Mutations in a minibinder against a putative pre-16S rRNA nuclease

The target is a putative pre-16S rRNA nuclease from bacteria.

Target sequence: MAKVLGLDVGDSKIGIAISDRLGYIAYGVAILKRKNVQRDILYIQKLIRDYHVDELVVGLPIKMDGRRSRQTEKTLIFTKLLRKHLDVPVYTWDERLTTVEAIKTLKSGNIRRKDRARLIDKVAATIILQSYLDRKNYTHAPLDASL

Starting minibinder sequence: PDDEVRLAGAVIVQLFARAARRYKRKALRREVAANAVENMDEMLRGFFKLVFTEEDLRGIDERVFQEVVREGKRVMRRVGRE

Here is the predicted structure of the unmutated complex.
């Protein structure tokens, strides 16, 4: 199964998540404190080698109304640089599709409303990657085994 | 403190459980859940690196962390039997 690395790219930090060995469950790896583009890419290259990563997914922070923000444009620029320097495919993933699932999960965990907002921000990379894995694996799941 | 570690662990395990439950084929869901059980310690430690600062991580009581690991395993074993 493909091993996937997920990125939540910010101005000062990049949240990093990885899929489990089977490619079904996302979990956290690290927060990269950004230095400069070349240092950031070298760090990601090292993770790709060390974890035997087959593909990379970058969260794309599009506004809820569908418009691109300045952060969207910065993320697309960084994605182009990743594609140039990495030997694995790099995909973008629309972050608007992830918030509902995260909220549902936190509500089922009986978490106070104020703690939910803070926690969602910290685990964003994992939520982005999990949404990608769910879509990818749902498409390859031929039938609902619960029947 | 200990309560924050338990809370974070419970939330993270629910993320794992939700992910596994999306696989409706029972044989596949069992395999996904079993892999999470086998790797629960590593998966929780990775997540904790996103949630906690390095200073906070050093302060985590290992006995409390292993309690969270054991509970996470129990949850995922149940998911695999569903």

All structures and binding outcomes described here are computational estimates, and none has been measured.

1. R18Y and L50M in the binder give a design predicted to be on par with the start. In helix 1, Y18 still rests on target T105 but replaces the arginine's salt bridge to target E101 with a hydrogen bond. In helix 2, M50 keeps the leucine's contacts with target G28 and A30 and also reaches G15 and I31. These exchanges bring no net benefit, and the start remains the best design so far.

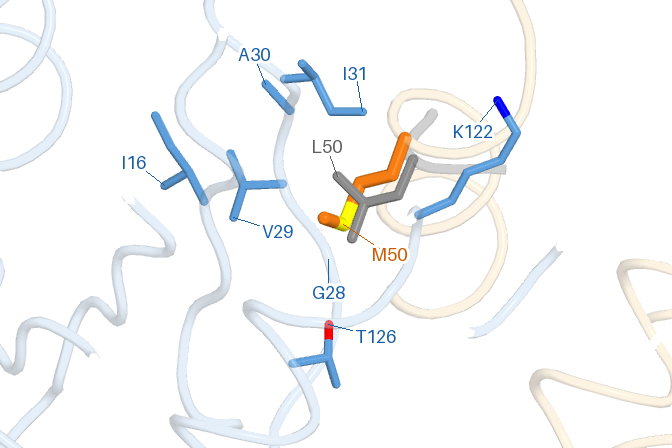
L50M beside target G28, A30 and I31, with the old side chain in gray, the new one in orange and target residues in blue. Dashes in these pictures mark polar contacts in a single prediction; the description keeps to bonds found in a majority of the models.

2. Per the model, N35R probably lowers affinity for the target by a large margin. N35, in helix 2, hydrogen-bonds to target D20 and lies against L22, whereas the arginine variant cannot be placed reliably. A long, charged side chain may not fit where a short amide meets this target loop, though no dependable structure confirms it. The mutation is dropped.

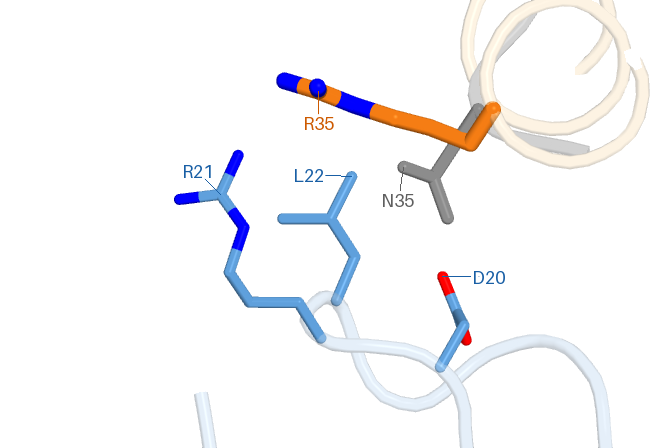
N35R beside target D20, R21 and L22.

3. Variant R25P is predicted to preserve affinity. R25, in the loop after the binder's first helix, only grazes target P142, and the proline has no lasting contact, so little seems to be at stake. Binder Y23 gains a hydrogen bond to the backbone of target Y24 without evident benefit, and the start is retained.

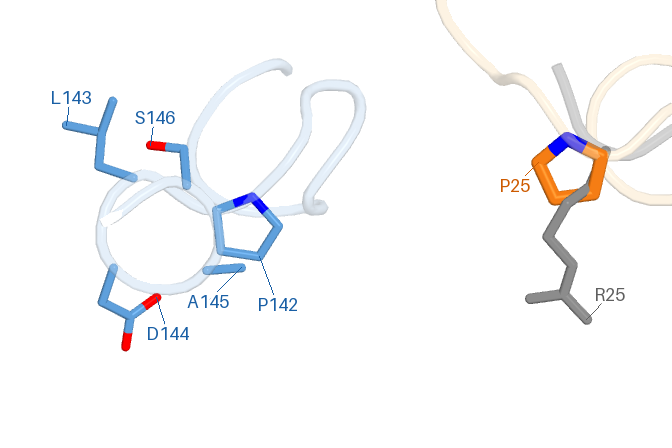
R25P with target residues P142 to S146.

4. R18A in helix 1 yields a far better predicted binder. The arginine forms a salt bridge with target E101 and a hydrogen bond with T105, but it also sits near the positive charge of target K104. Alanine merely brushes T105, while binder L15 gains contact with target L106, and binder R22 and Y23 with target T139. Since the uncharged but bulky tyrosine brings no gain alongside L50M in round 1, small size may matter more than charge relief, perhaps by letting the helix settle closer. R18A is carried forward.

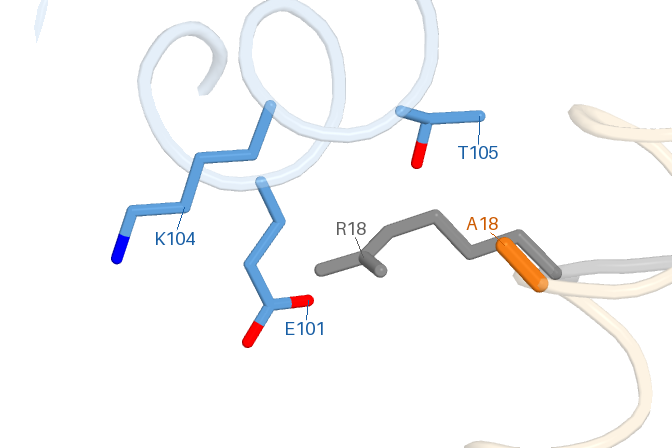
R18A beside target E101, K104 and T105.

5. According to the model, V32Y with G46L probably reduces affinity sharply. Both sites lie in helix 2, where V32 nestles against target Y24 and I25 and G46 skims target Y27, G28 and V29. The variant has no trustworthy bound arrangement. Crowding by either larger side chain is plausible, but the pair does not reveal which is responsible, and neither is kept.

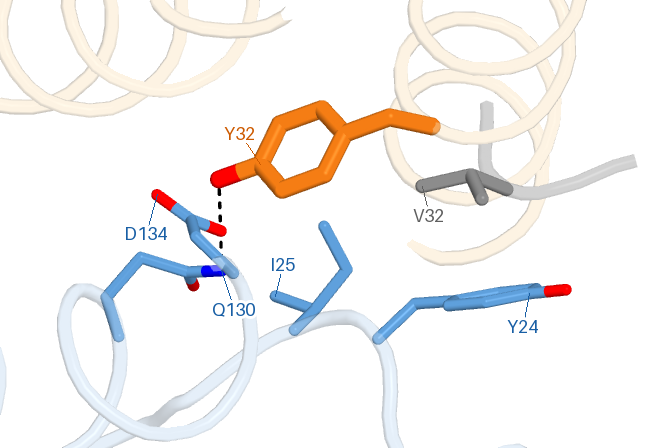
V32Y among target Y24, I25, Q130 and D134.

6. The variant with Y23I and D56E is computed to enhance affinity. In the binder loop, I23 keeps the tyrosine's contact with target Y24 but gives up N137 and T139. Position 56, in helix 3, has no stable target contact with either acid. Elsewhere, binder R22, V32 and N35 gain packing on target Y138, L22 and R21 respectively, while losses include the hydrogen bond from N35 to target D20. Location makes Y23I the likelier cause, but its effect is not isolated. Both mutations join R18A in the best design so far.

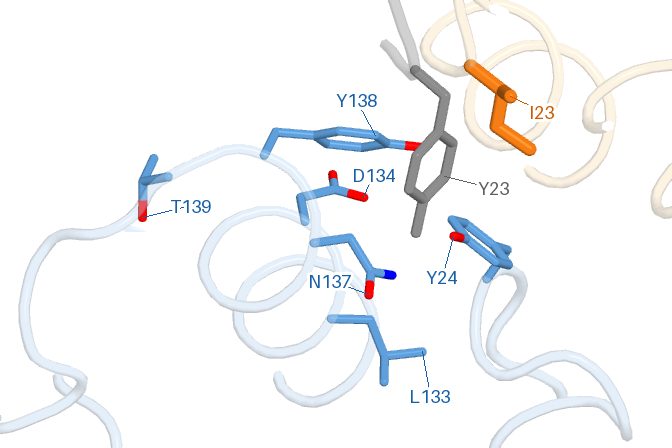
Y23I near target Y24, N137, Y138 and T139.

7. E31L in helix 2 is expected to bind about as well as the best design so far. Leucine leans on target L22 just as glutamate does, which suggests that the nonpolar stem of glutamate already supplies what this contact needs. The binder keeps E31.

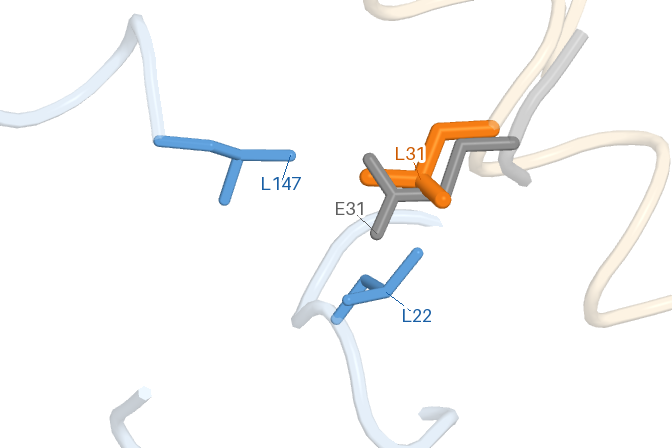
E31L with target L22 and L147.

8. Per the model, F47S probably boosts affinity for the target. The phenylalanine in helix 2 lies against target Y27, V123 and T126, whereas serine hydrogen-bonds to the backbone of target G28. Binder L7, Q14 and A19 gain contacts with target L119, L106 and Q130 respectively, although binder V51 loses its backbone hydrogen bond to target K122. Removing the ring may let both helices seat more comfortably, with a small polar residue suiting the edge of the target strand. F47S is carried forward.

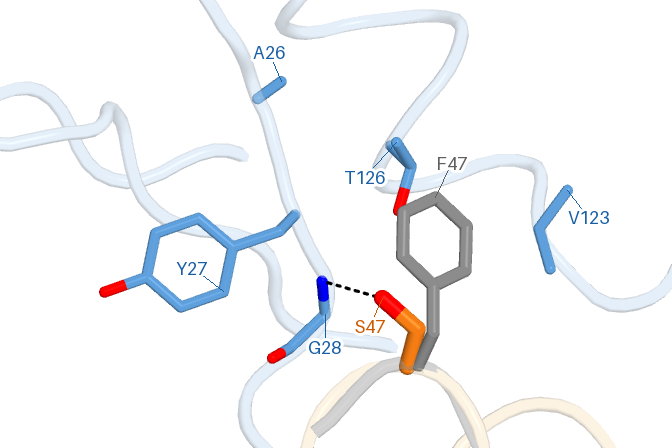
F47S among target Y27, G28, V123 and T126.

9. The variant with F16Y and E31V is modelled as affinity-preserving. In helix 1, Y16 covers target I25 and Y27 as phenylalanine does, and its hydroxyl gains no hydrogen bond to the target. In helix 2, the shorter V31 nearly loses touch with target L22, at no apparent cost to the pair. Neither mutation is adopted.

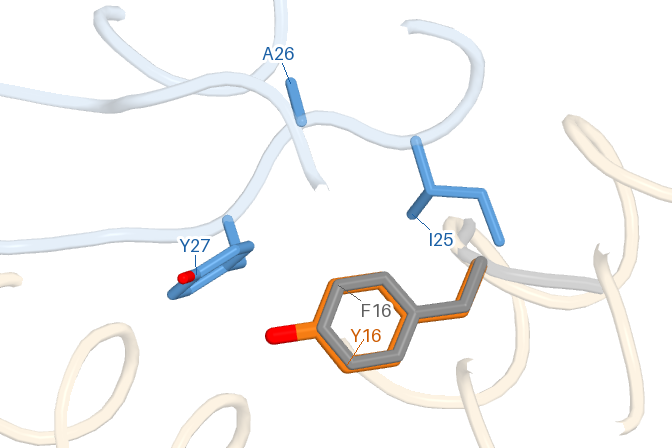
F16Y beside target I25, A26 and Y27.

10. E31F in the binder is predicted to be level with the best design so far. The ring takes over the glutamate's contact with target L22 and finds no other partner. With leucine and valine also tolerated, this helix 2 position appears fairly indifferent to side-chain chemistry, and E31 stays.

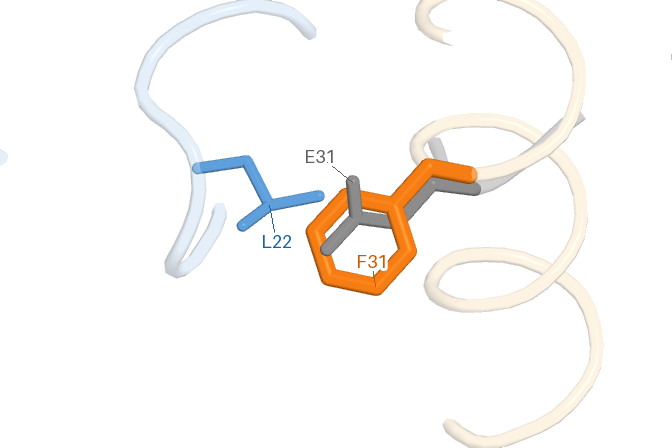
E31F beside target L22.

11. In the model, Q14W with L15Y probably does not alter affinity. In helix 1, W14 retains the glutamine's contact with target L106 and its hydrogen bond to the T105 backbone, and spreads onto S108, G109 and I111. Binder Y15 leaves target L106 for A102, T105, T126, I127 and Q130. However, binder L7, A18 and A19 lose their hold on target L119, T105 and Q130 respectively, so the large rings may gain surface at their neighbours' expense. The pair is set aside.

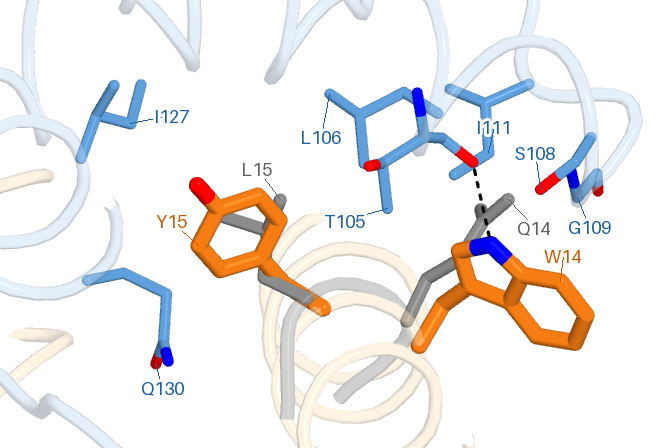
Q14W and L15Y among target T105, L106, I111, I127 and Q130.

12. The variant with S47A and L50P is predicted to lower affinity. A47 lacks the serine hydroxyl but still bonds to target G28, backbone to backbone. Binder L50 fits against target G15, G28, I31 and V123, whereas proline only grazes I31 and K122, and binder V51 loses target L119. Lost packing and proline's tendency to distort a helix offer a likely explanation, although the alanine may contribute. Helix 2 keeps S47 and L50.

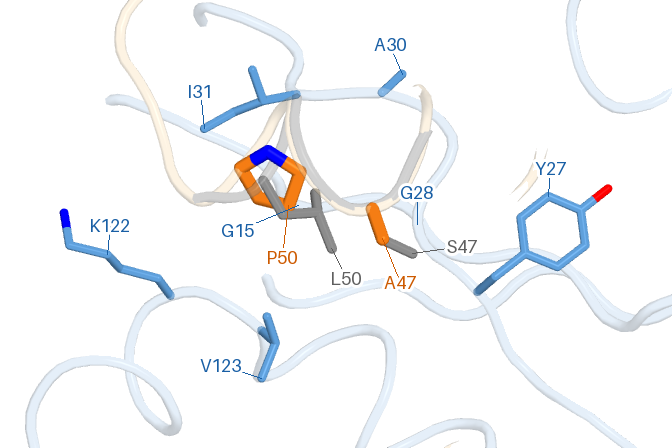
S47A and L50P near target G15, G28, I31, K122 and V123.

13. S47W in helix 2 makes a poorer predicted binder. Tryptophan restores the packing on target Y27, V123 and T126 seen with phenylalanine, and hydrogen-bonds to the backbone of A26 instead of G28. Meanwhile, binder E4 loses its salt bridge to target R118, and binder L7 parts from target D115 and L119. Both aromatic residues fare worse than serine, suggesting that bulk here hinders the seating of helix 1. S47 is retained.

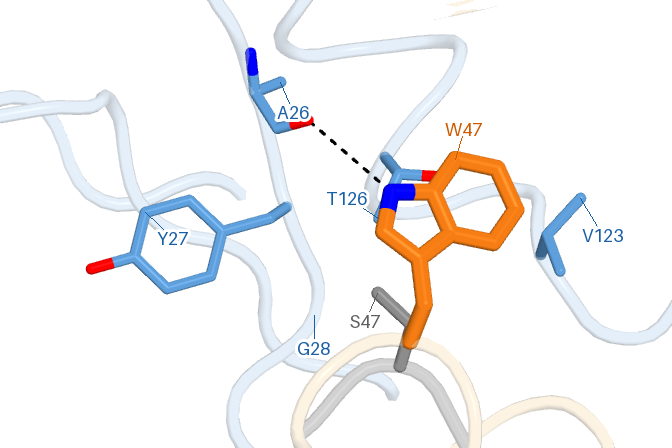
S47W among target A26, Y27, G28, V123 and T126.

14. Per the model, A36V with V51S probably leaves affinity unchanged. In helix 2, V36 makes fuller contact with target I25 than alanine does, while S51 exchanges the valine's packing on target L119 and K122 for a backbone hydrogen bond to K122. A gain may offset a loss, or both effects may be small. The best design so far stands.

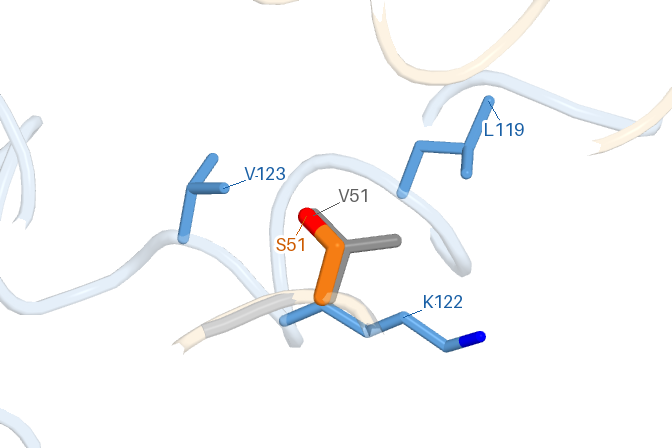
V51S beside target L119, K122 and V123.

15. Variant E4W is computed to maintain affinity. Near the start of helix 1, the glutamate's salt bridge to target R118 gives way to tryptophan packing against D115, R118 and L119, and binder L7 loses its contact with L119. The electrostatic and nonpolar arrangements seem to be of similar worth, and E4 remains.

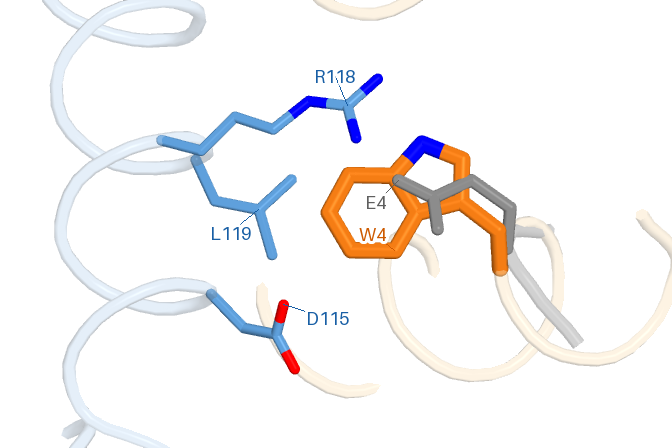
E4W beside target D115, R118 and L119.

16. F16W in helix 1 is expected to bind on par with the best design so far. The indole keeps the contacts with target I25 and Y27 and adds a hydrogen bond to the A26 backbone. Possibly offsetting this, binder E42 loses its hydrogen bond to target Y27, and binder M43 its contact with target I25. The site appears to accept each aromatic residue tried, and F16 is kept.

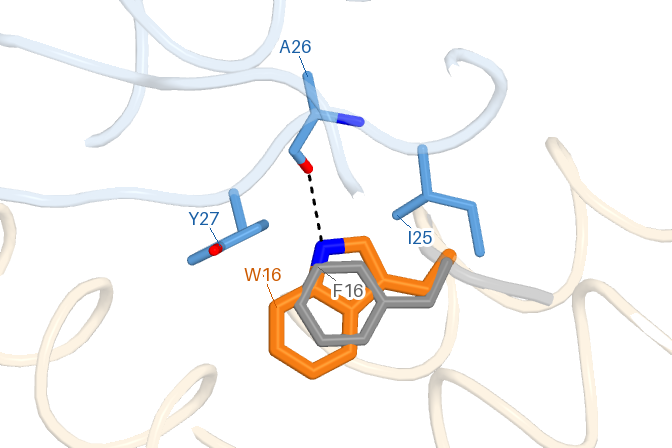
F16W beside target I25, A26 and Y27.

17. The model indicates that I23V with R25D probably has no effect on affinity. In the binder loop, V23 preserves the isoleucine's contact with target Y24 and adds a backbone hydrogen bond to Y138. Position 25 has no persistent partner before or after, which may explain why reversing its charge is tolerated. Neither mutation is carried forward.

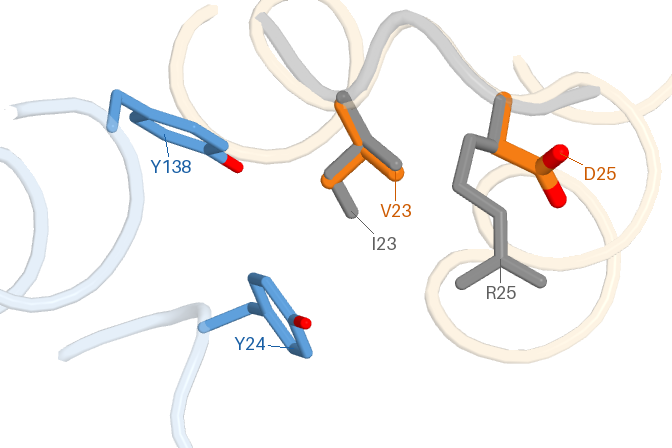
I23V and R25D with target Y24 and Y138.

18. Variant G46Y is predicted to preserve affinity. Where glycine in helix 2 only skims target G28 and V29, tyrosine lies against Y27 and V29, though binder E42 loses its hydrogen bond to Y27. This tolerance of bulk points to V32Y as the likelier problem in round 5, but the side chain at 46 and the surrounding design both differ. G46 is retained.

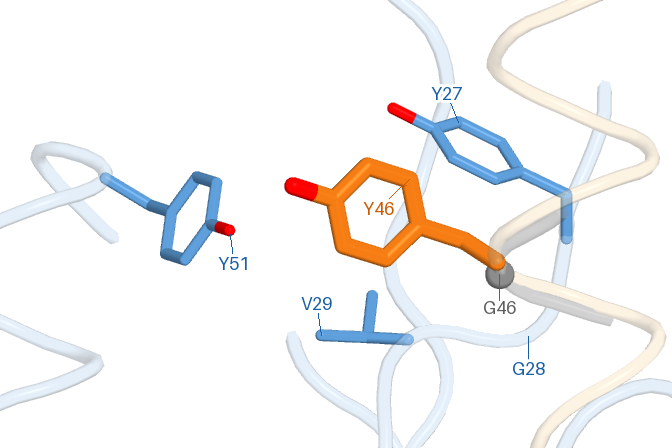
G46Y near target Y27, G28, V29 and Y51.

The best design overall is that of round 8, which carries R18A, Y23I, F47S and D56E. It is predicted to bind far better than the start, and its interface is modelled with confidence.

Final sequence: PDDEVRLAGAVIVQLFAAAARRIKRKALRREVAANAVENMDEMLRGSFKLVFTEEELRGIDERVFQEVVREGKRVMRRVGRE

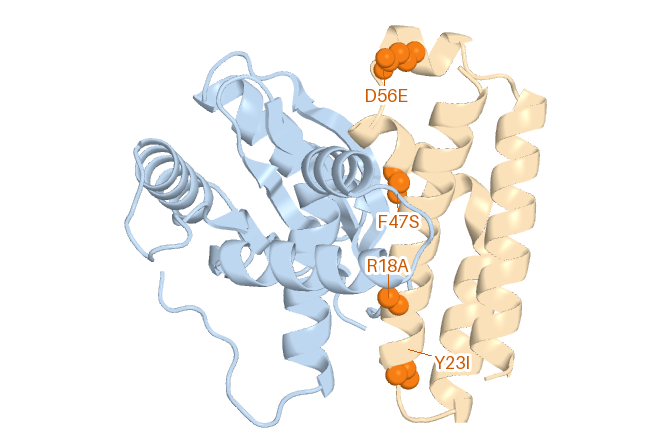
The whole final complex, with the target in pale blue, the binder in pale orange and side chains that differ from the start as orange spheres.

The predictions favor a binder that presents nonpolar side chains from two helices. In helix 1, L7, V11 and L15 cover the target patch around L106, I111 and L119. An aromatic residue at binder position 16 and aliphatic residues at 23, 28, 32 and 43 surround target Y24, I25 and Y27, while binder L50 fits against target G15, G28, I31 and V123. Polar contacts accompany this packing, with salt bridges from binder E4 and R22 to target R118 and D134, and hydrogen bonds from binder N35 and E42 to target R21 and Y27.

The clearest predicted gains come from smaller side chains in the binder: alanine at 18, facing target T105, and serine at 47, facing the target G28 backbone. The predictions disfavor arginine at 18 or 35 and aromatic rings at 47. Tyrosine at 32 and proline at 50 also appear best avoided, although each is seen only alongside another mutation. Larger or more hydrophobic residues at 4, 14, 15, 16, 31 and 46 bring no computed advantage in the variants tried, so this target seems to reward a close fit of the helices more than added bulk.